Q: One arginine stands out on yeast Protein EGO2, ringed by glutamates and aromatic side chains of an antibody Fv. What else makes up the site?

Target: MEAEKQSDIKGTIAFDTHGNVIESTGVGSQRIEDIGDLSKVTLDAEGFAQVQGDSLLVHLYKRNDITLAVYTSAQ

Starting antibody: VH: QVQLQESGPGLVKPSETLSLTCTVSGFSVSYYDLHWVRQAPGKGLEWLGVISRRGNTIYNTPFTSRLTISVDTSKNQFSLKLSSVTAADTAVYYCAREHAFYLDHWGQGTLVTVSS VL: EIVLTQSPDFQSVTPKEKVTITCRASQSVEAPLHWYQQKPDQSPKLLIKHTNQLQSGIPSRFSGSGSGTDFTLTINSLEAEDAATYYCQQEYTYPFTFGQGTKLEIK

The predicted pose of the binder on its target:
């Protein structure tokens, strides 16, 4: 109820180690150019990171050579 | 069109090995993470494990000693072996393909009954 | 292991009504929380991926929301063909897990 409530997901990009788009949804489809910068982000030991943008927060998940970028509203 | 189809014996004796094959078309097994999920009659879905596109396997904890998932790239198939089965292993077995961190296509399922 | 607990287990509903199904995770689950529909004698079918992203070909009366540990599937204006069992699933961390299911029947 009072648990941390994040903004709804506005879109996603999934891409491989070569930057090829596997899938994009929502605002992710207009942000494919972000892949170059996102592929350079250092992930933690579990394969997670967050990148703060102007109006969007990007949550990164990497597993088995696929990176999922999830776009939410910035706090 | 993406399709997955399970095949194998419908009846397996207790203590023996349950062996199933998933034949796929419309994609290559070497480009996707591939999963097995089962459903006991009248029960919910139970994730069994995955073989990644790199060939690495992860099994659900109760199955780590009995489950083997493998892939045959030349036949465009992947397989499940579950050893030492009991009546509790009676279920419909599904193969499924992972796309972008979700299971986007499932086979039709095949019932395996473990009975004397 | 992340346990997903759905509510309710069963609900009998009237066509055209709004239906809400919840999924509560024992630990925080982010984007990789998905919803599947399973009709009798059929395999599961993906409805909603990544919490709120509608899968291609799924009617817009289905929607998802939530974050952290609390997630919701909503069916706005239920139709007869929506009678099915619904499962939430997480792919945030291994082992992947499903909720126990919510069965909807038409009155």
């Amino acid at each position: 109820m009072e648990a941390e409530k994040q903004s709804d997901i506005k879109g996603t990009i999934a891409f491989d180690t070569h930057g090829n788009v596997i899938e994009s949804t929502g605002v992710g489809s207009q942000r494919i150019e972000d892949i170059g910068d996102l592929s350079k982000v250092t992930l933690d030991a579990e394969g997670f990171a967050q990148v703060q943008g102007d109006s969007l927060l990007v949550h990164l998940y990497k597993r088995n050579d696929i990176t999922l970028a999830v776009y939410t509203s910035a706090q | 069109q993406v399709q997955l189809q399970e095949s194998g014996p419908g009846l397996v004796k207790p203590s023996e090995t349950l062996s199933l094959t998933c034949t796929v078309s419309g994609f290559s097994v070497s480009y996707y993470d591939l999963h097995w999920v089962r459903q006991a009659p009248g029960k919910g879905l139970e994730w069994l494990g995955v073989i990644s596109r790199r060939g690495n396997t992860i099994y659900n904890t109760p199955f780590t000693s009995r489950l083997t998932i493998s892939v045959d790239t030349s036949k465009n198939q992947f397989s499940l072996k579950l050893s030492s089965v009991t009546a509790a292993d009676t279920a419909v077995y599904y193969c499924a393909r992972e796309h972008a961190f979700y299971l986007d296509h499932w086979g039709q399922g095949t019932l395996v009954t473990v009975s004397s | 292991e992340i346990v997903l607990t759905q509510s309710p287990d069963f609900q009998s509903v009237t066509p055209k009504e709004k239906v809400t199904i919840t999924c509560r995770a024992s630990q925080s689950v982010e984007a990789p929380l998905h919803w599947y529909q399973q009709k009798p004698d059929q395999s599961p079918k993906l409805l909603i991926k990544h919490t709120n992203q509608l899968q291609s070909g799924i009617p817009s009366r289905f929607s998802g929301s939530g974050s952290g540990t609390d997630f919701t599937l909503t069916i706005n204006s239920l139709e007869a063909e929506d009678a099915a069992t619904y499962y939430c699933q997480q792919e945030y961390t291994y082992p992947f897990t499903f909720g126990q299911g919510t069965k909807l029947e038409i009155k």

A: Besides that Arg63, the target offers Tyr61, Ile66 and Leu68, all touching heavy Phe101, and polar Glu23 and Asn64. All structures and outcomes here are computed, not measured, and real binding may differ. Numbering is sequential along each chain, and antibody residues are labelled heavy or light.

Q: What about heavy Arg54→His with light Glu30→Arg and Thr93→Arg? The original arginine pairs with target Asp65, the glutamate lies against Tyr61, and the threonine has no steady partner.

A: Predicted affinity rises, making this the baseline for further mutations. Heavy His54 hydrogen-bonds to target Asp65, light Arg30 still meets Tyr61, and light Arg93 stays free. Added positive charge may suit this acidic target.

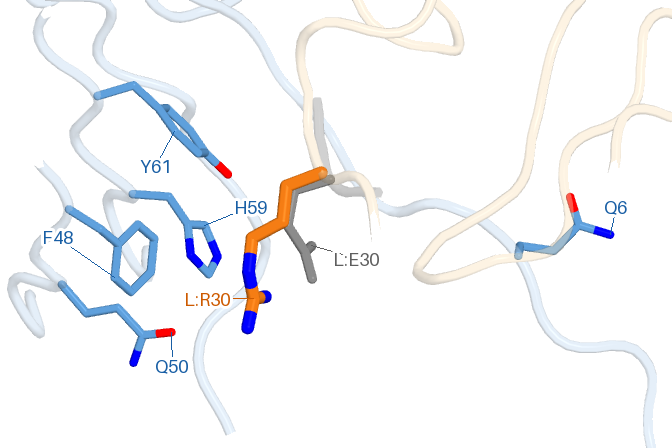
Light Glu30→Arg near target Phe48 and Tyr61, with the old side chain gray, the new orange and the target blue. Each close-up shows one of several predicted models, with close polar atoms joined by dashes; the description keeps to bonds found in a majority of the models.

Q: Take heavy Arg53→Ile and His99→Leu with light Gln53→Ile and Glu91→Asn. In order, the old residues touch target Ile66, graze Ile22, hydrogen-bond to Ile9 and Thr25, and pair with Arg63.

A: The variant is expected to hurt, so the baseline stays. It gains packing on target Ile22 and Thr25 but loses the Ile66 contact, those hydrogen bonds and the salt bridge. No single loss can be blamed.

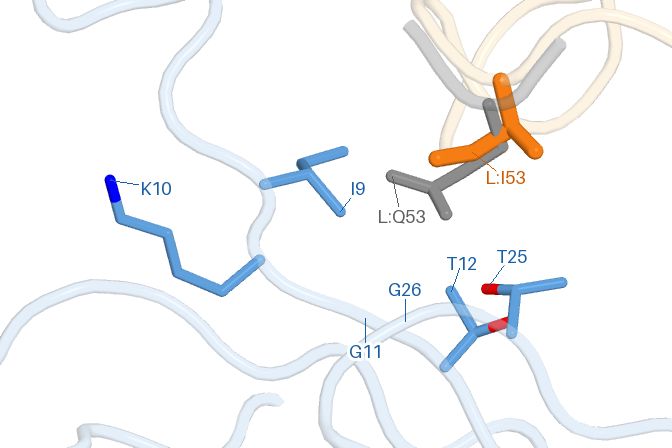
Light Gln53→Ile near target Ile9 and Thr25.

Q: And heavy Asp33→Asn with light Asn52→Gln? The originals hydrogen-bond to target Asn64 and the Ile9 backbone, respectively.

A: Predicted affinity falls sharply. Light Gln52 adds a bond to target Asp8, but heavy Asn33 barely reaches Asn64, and the salt bridges to Arg63 disappear. The surrounding polar network may be disturbed.

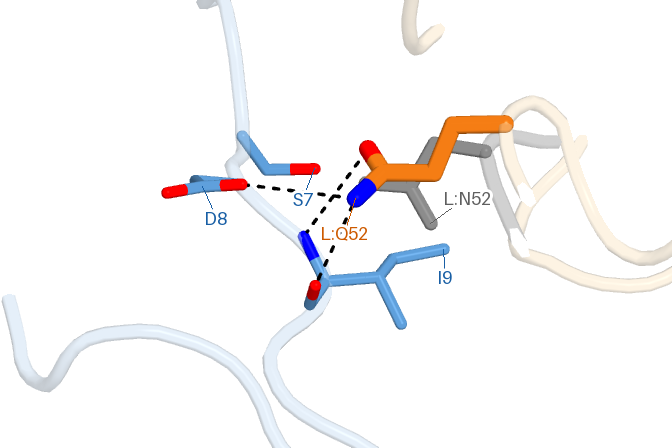
Light Asn52→Gln near target Asp8 and Ile9.

Q: How about heavy Asp33→Thr and Arg53→Leu, at the contacts with target Asn64 and Ile66?

A: The pair is predicted to be harmless, and the baseline stands. Both new residues only brush target Asn64. Salt bridges from light Arg30 to target Asp44 and Glu46 may compensate.

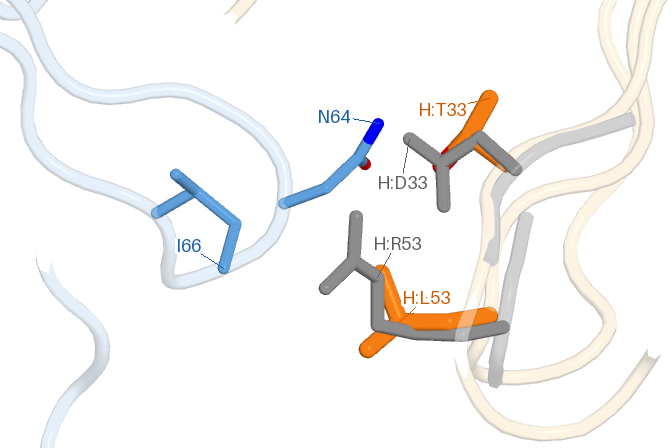
Heavy Arg53→Leu and Asp33→Thr near target Asn64 and Ile66.

Q: Consider heavy Ser52→Thr with light Pro32→Leu and Gln53→Ile. The serine grazes target Asn64, the proline grazes Leu68, and the glutamine bonds to Ile9 and Thr25.

A: Predicted affinity holds level, and none is kept. The replacements rest against target Asn64, Tyr61 and Ile9, respectively, perhaps just offsetting the lost hydrogen bonds.

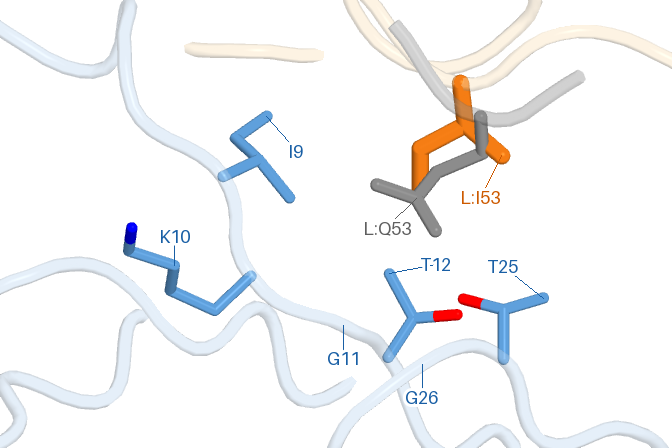
Light Gln53→Ile beside target Ile9, Thr12 and Thr25.

Q: What of heavy Ala100→Trp and light His50→Tyr? The alanine sits against target Glu23, the histidine against Thr12 and Leu68.

A: The predicted effect is strongly negative. Yet the tryptophan reaches target Ile22 and Ile66, and the tyrosine adds a bond to Glu23. These contacts do not explain the drop, though crowding might.

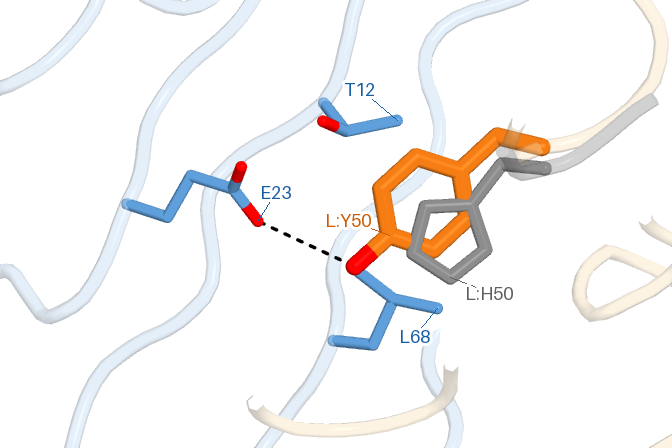
Light His50→Tyr near target Thr12, Glu23 and Leu68.

Q: And light Tyr92→Leu and Phe96→Leu, replacing rings that lie on target Tyr61 and Arg63?

A: Little change is expected, so the baseline remains. Light Leu92 touches target Phe48 and Tyr61, and its backbone bonds to Arg63, while light Leu96 loses contact. Gain and loss may cancel.

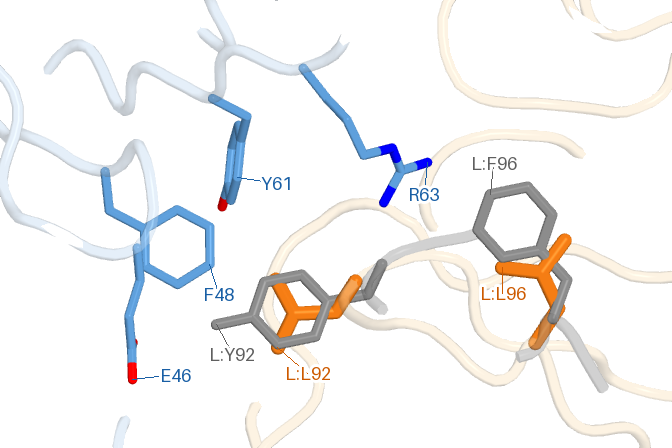
Light Tyr92→Leu and Phe96→Leu near target Phe48, Tyr61 and Arg63.

Q: Suppose heavy Ser52→Thr, light Gln53→Ile and light Tyr92→Leu join light Thr51→Ile, whose threonine barely reaches target Ile9?

A: This is expected to help slightly and becomes the baseline. Both isoleucines cover target Ile9, with light Ile51 also on Gln6 and light Ile53 on Thr25. Heavy Thr52 and light Leu92 repeat their earlier contacts. Burying the hydrophobic Ile9 plausibly contributes, though no mutation is isolated.

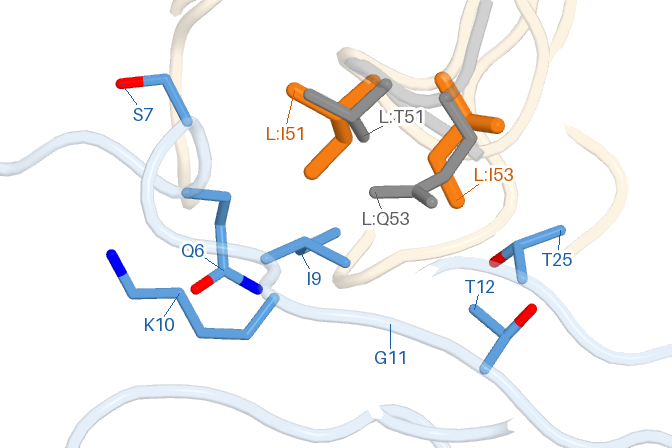
Light Gln53→Ile and Thr51→Ile near target Gln6, Ile9 and Thr25.

Q: What about heavy Asp33→Leu, His54→Tyr and His99→Leu with light His50→Met? In order, the originals bond to target Asn64, bond to Asp65, graze Ile22 and touch Leu68.

A: The predicted effect is neutral, and nothing is carried forward. The leucines meet target Asn64 and Ile22, the methionine keeps Leu68, and the tyrosine scarcely reaches Asp65. Nonpolar contact may make up for lost hydrogen bonds.

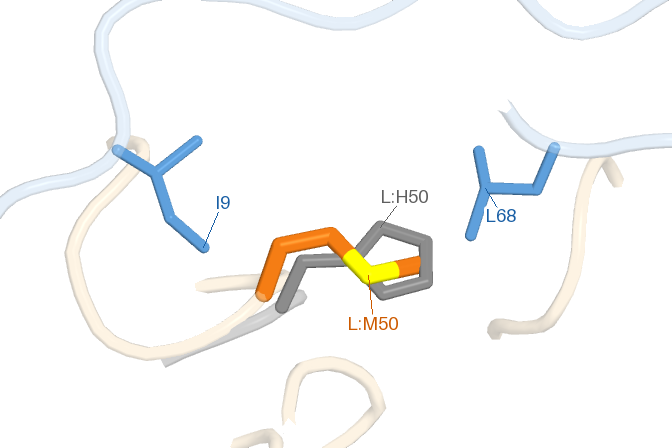
Light His50→Met near target Ile9 and Leu68.

Q: And light Arg30→Ser, Ile51→His, Asn52→Ile and Phe96→Asp? The arginine lies on target Phe48 and Tyr61, the middle two on Ile9, and the phenylalanine on Arg63.

A: The variant is predicted to be harmful. The serine bonds to target Tyr61, the histidine to Ser7, and the aspartate pairs with Arg63, but heavy Phe101 loses Tyr61 and Lys62. The new polar bonds may not repay the lost packing.

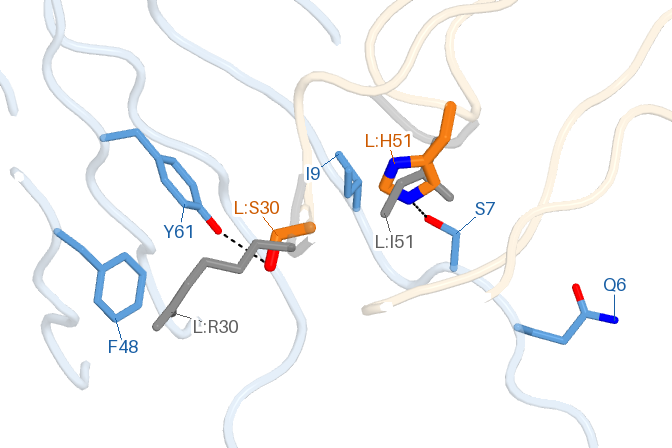
Light Arg30→Ser and Ile51→His near target Ser7, Ile9 and Tyr61.

Q: How do light Val29→Ala and Glu91→Asn fare? The valine has no steady partner, and the glutamate forms a salt bridge with target Arg63.

A: Predicted affinity rises slightly, and both enter the baseline. Light Ala29 stays out of contact, while light Asn91 keeps a backbone bond to target Arg63 and trades the bridge for a hydrogen bond. A neutral partner may suffice, since heavy Glu98 still supplies a countercharge.

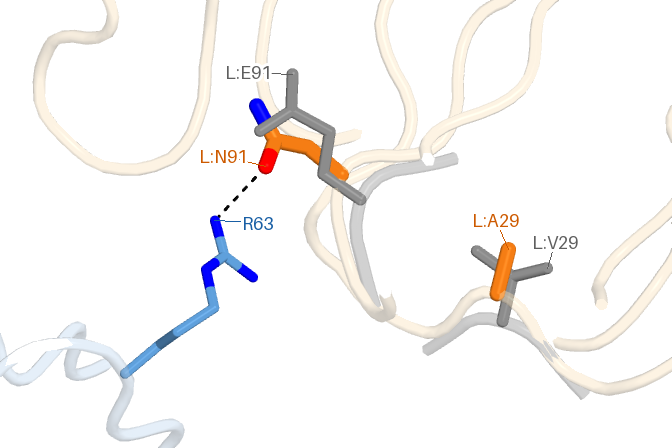
Light Glu91→Asn and Val29→Ala with target Arg63.

Q: Take light Arg30→Gly, Pro32→Leu and Phe96→Leu. The arginine covers target Phe48 and Tyr61, the proline grazes Tyr61, and the phenylalanine meets Arg63.

A: They are predicted to be harmless but are not kept. Light Leu32 settles on target Tyr61, possibly balancing the fainter contacts at the other two positions.

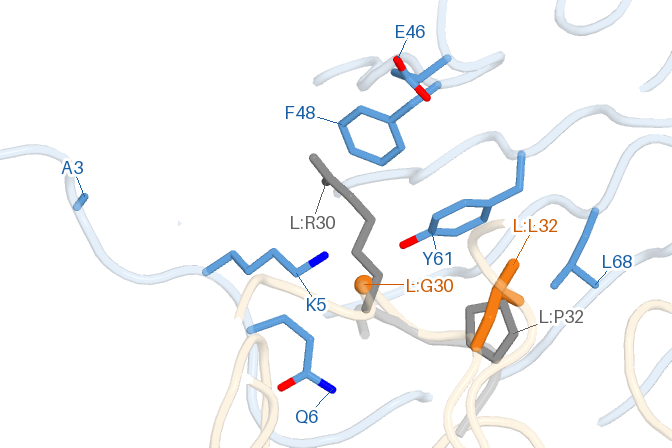
Light Arg30→Gly and Pro32→Leu near target Phe48 and Tyr61.

Q: What if light Pro32→Leu comes with heavy Asp33→Tyr and His99→Met? The aspartate bonds to target Asn64, and the histidine now rests on Ile22.

A: That is expected to hurt. The tyrosine keeps the bond and presses on target Arg63, and the methionine keeps Ile22. However, heavy Thr52, Arg53 and His54 each lose a contact, suggesting that the ring displaces their loop.

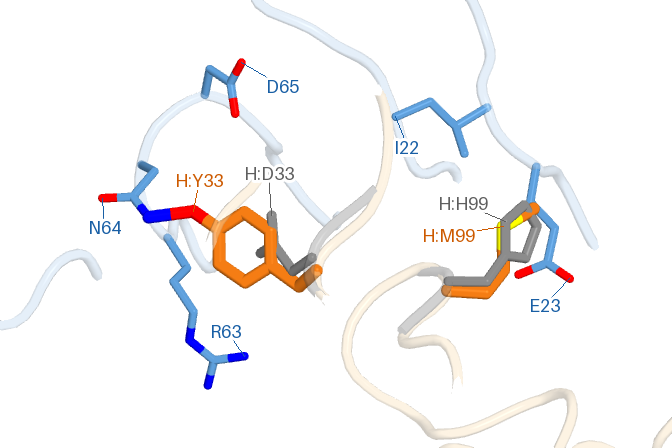
Heavy Asp33→Tyr and His99→Met near target Ile22, Arg63 and Asn64.

Q: And heavy Glu98→Leu with light Ser28→Met and Leu92→Trp? The old residues pair with target Arg63, graze Ala3 and touch Tyr61, respectively.

A: Predicted affinity barely moves, leaving the baseline in place. The salt bridge goes and the methionine finds no partner, but the tryptophan spreads over target Glu46, Gly47 and Tyr61, which may compensate.

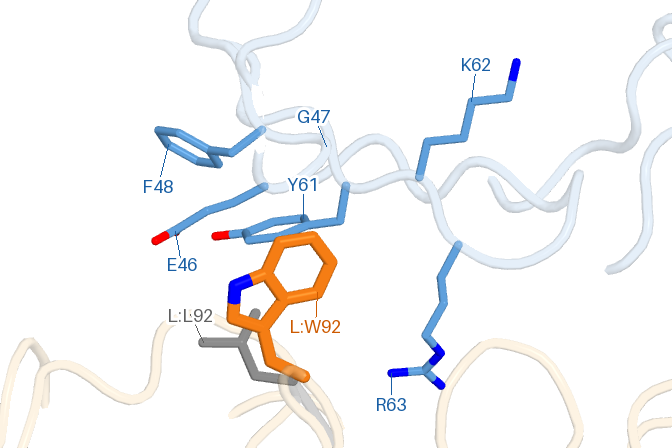
Light Leu92→Trp near target Glu46, Gly47 and Tyr61.

Q: What about heavy Ala100→Asn and light Ile51→Ser? The alanine touches target Glu23, the isoleucine Gln6 and Ile9.

A: Predicted affinity falls steeply. The asparagine bonds to target Glu23 and the serine to Ser7, but the isoleucine's packing goes, heavy Phe101 leaves Ile66, and heavy Tyr102 no longer lies against Glu23. Lost packing probably outweighs the new bonds.

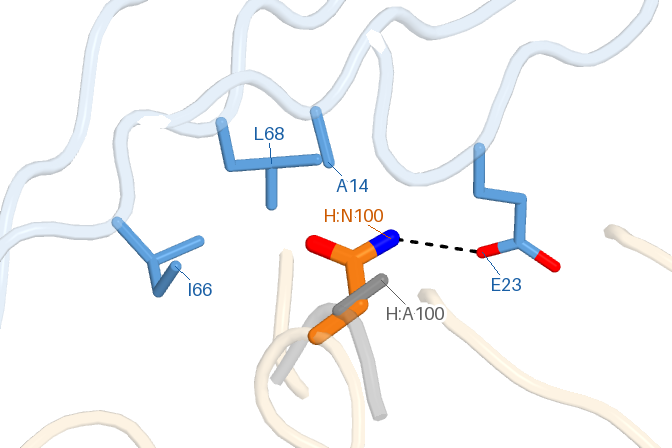
Heavy Ala100→Asn near target Ala14 and Glu23.

Q: Which variant comes out best overall?

A: The one carrying heavy Ser52→Thr and Arg54→His with light Val29→Ala, Glu30→Arg, Thr51→Ile, Gln53→Ile, Glu91→Asn, Tyr92→Leu and Thr93→Arg. It is predicted to be far better than the start.

Its sequence: VH: QVQLQESGPGLVKPSETLSLTCTVSGFSVSYYDLHWVRQAPGKGLEWLGVITRHGNTIYNTPFTSRLTISVDTSKNQFSLKLSSVTAADTAVYYCAREHAFYLDHWGQGTLVTVSS VL: EIVLTQSPDFQSVTPKEKVTITCRASQSARAPLHWYQQKPDQSPKLLIKHINILQSGIPSRFSGSGSGTDFTLTINSLEAEDAATYYCQQNLRYPFTFGQGTKLEIK

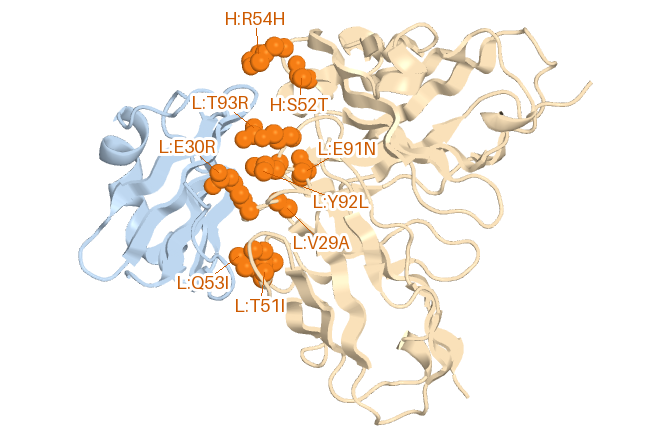
The final complex, with the target pale blue, the antibody pale orange and mutated side chains as orange spheres.

Q: So what does this target want from a binder?

A: The favored designs center on aromatic heavy Phe101 against target Tyr61, Arg63, Ile66 and Leu68, with heavy Tyr102 and light Lys49 at Glu23 and light Tyr94 at Arg63 and Asn64. No variant tests those antibody residues.

Among the combinations tried, the predictions favor hydrophobic side chains at light 51 and 53 over target Ile9, arginine at light 30 and leucine at light 92 against Tyr61, and hydrogen-bonding residues at light 91 for Arg63 and heavy 54 for Asp65. Individual salt bridges appear replaceable.

They also favor keeping heavy Ala100 small, since both variants enlarging it fare much worse, although each carries another mutation. At heavy 33, threonine and leucine appear tolerated, while asparagine and tyrosine occur only in poorer variants. Giving up packing for extra polar bonds is generally expected to hurt.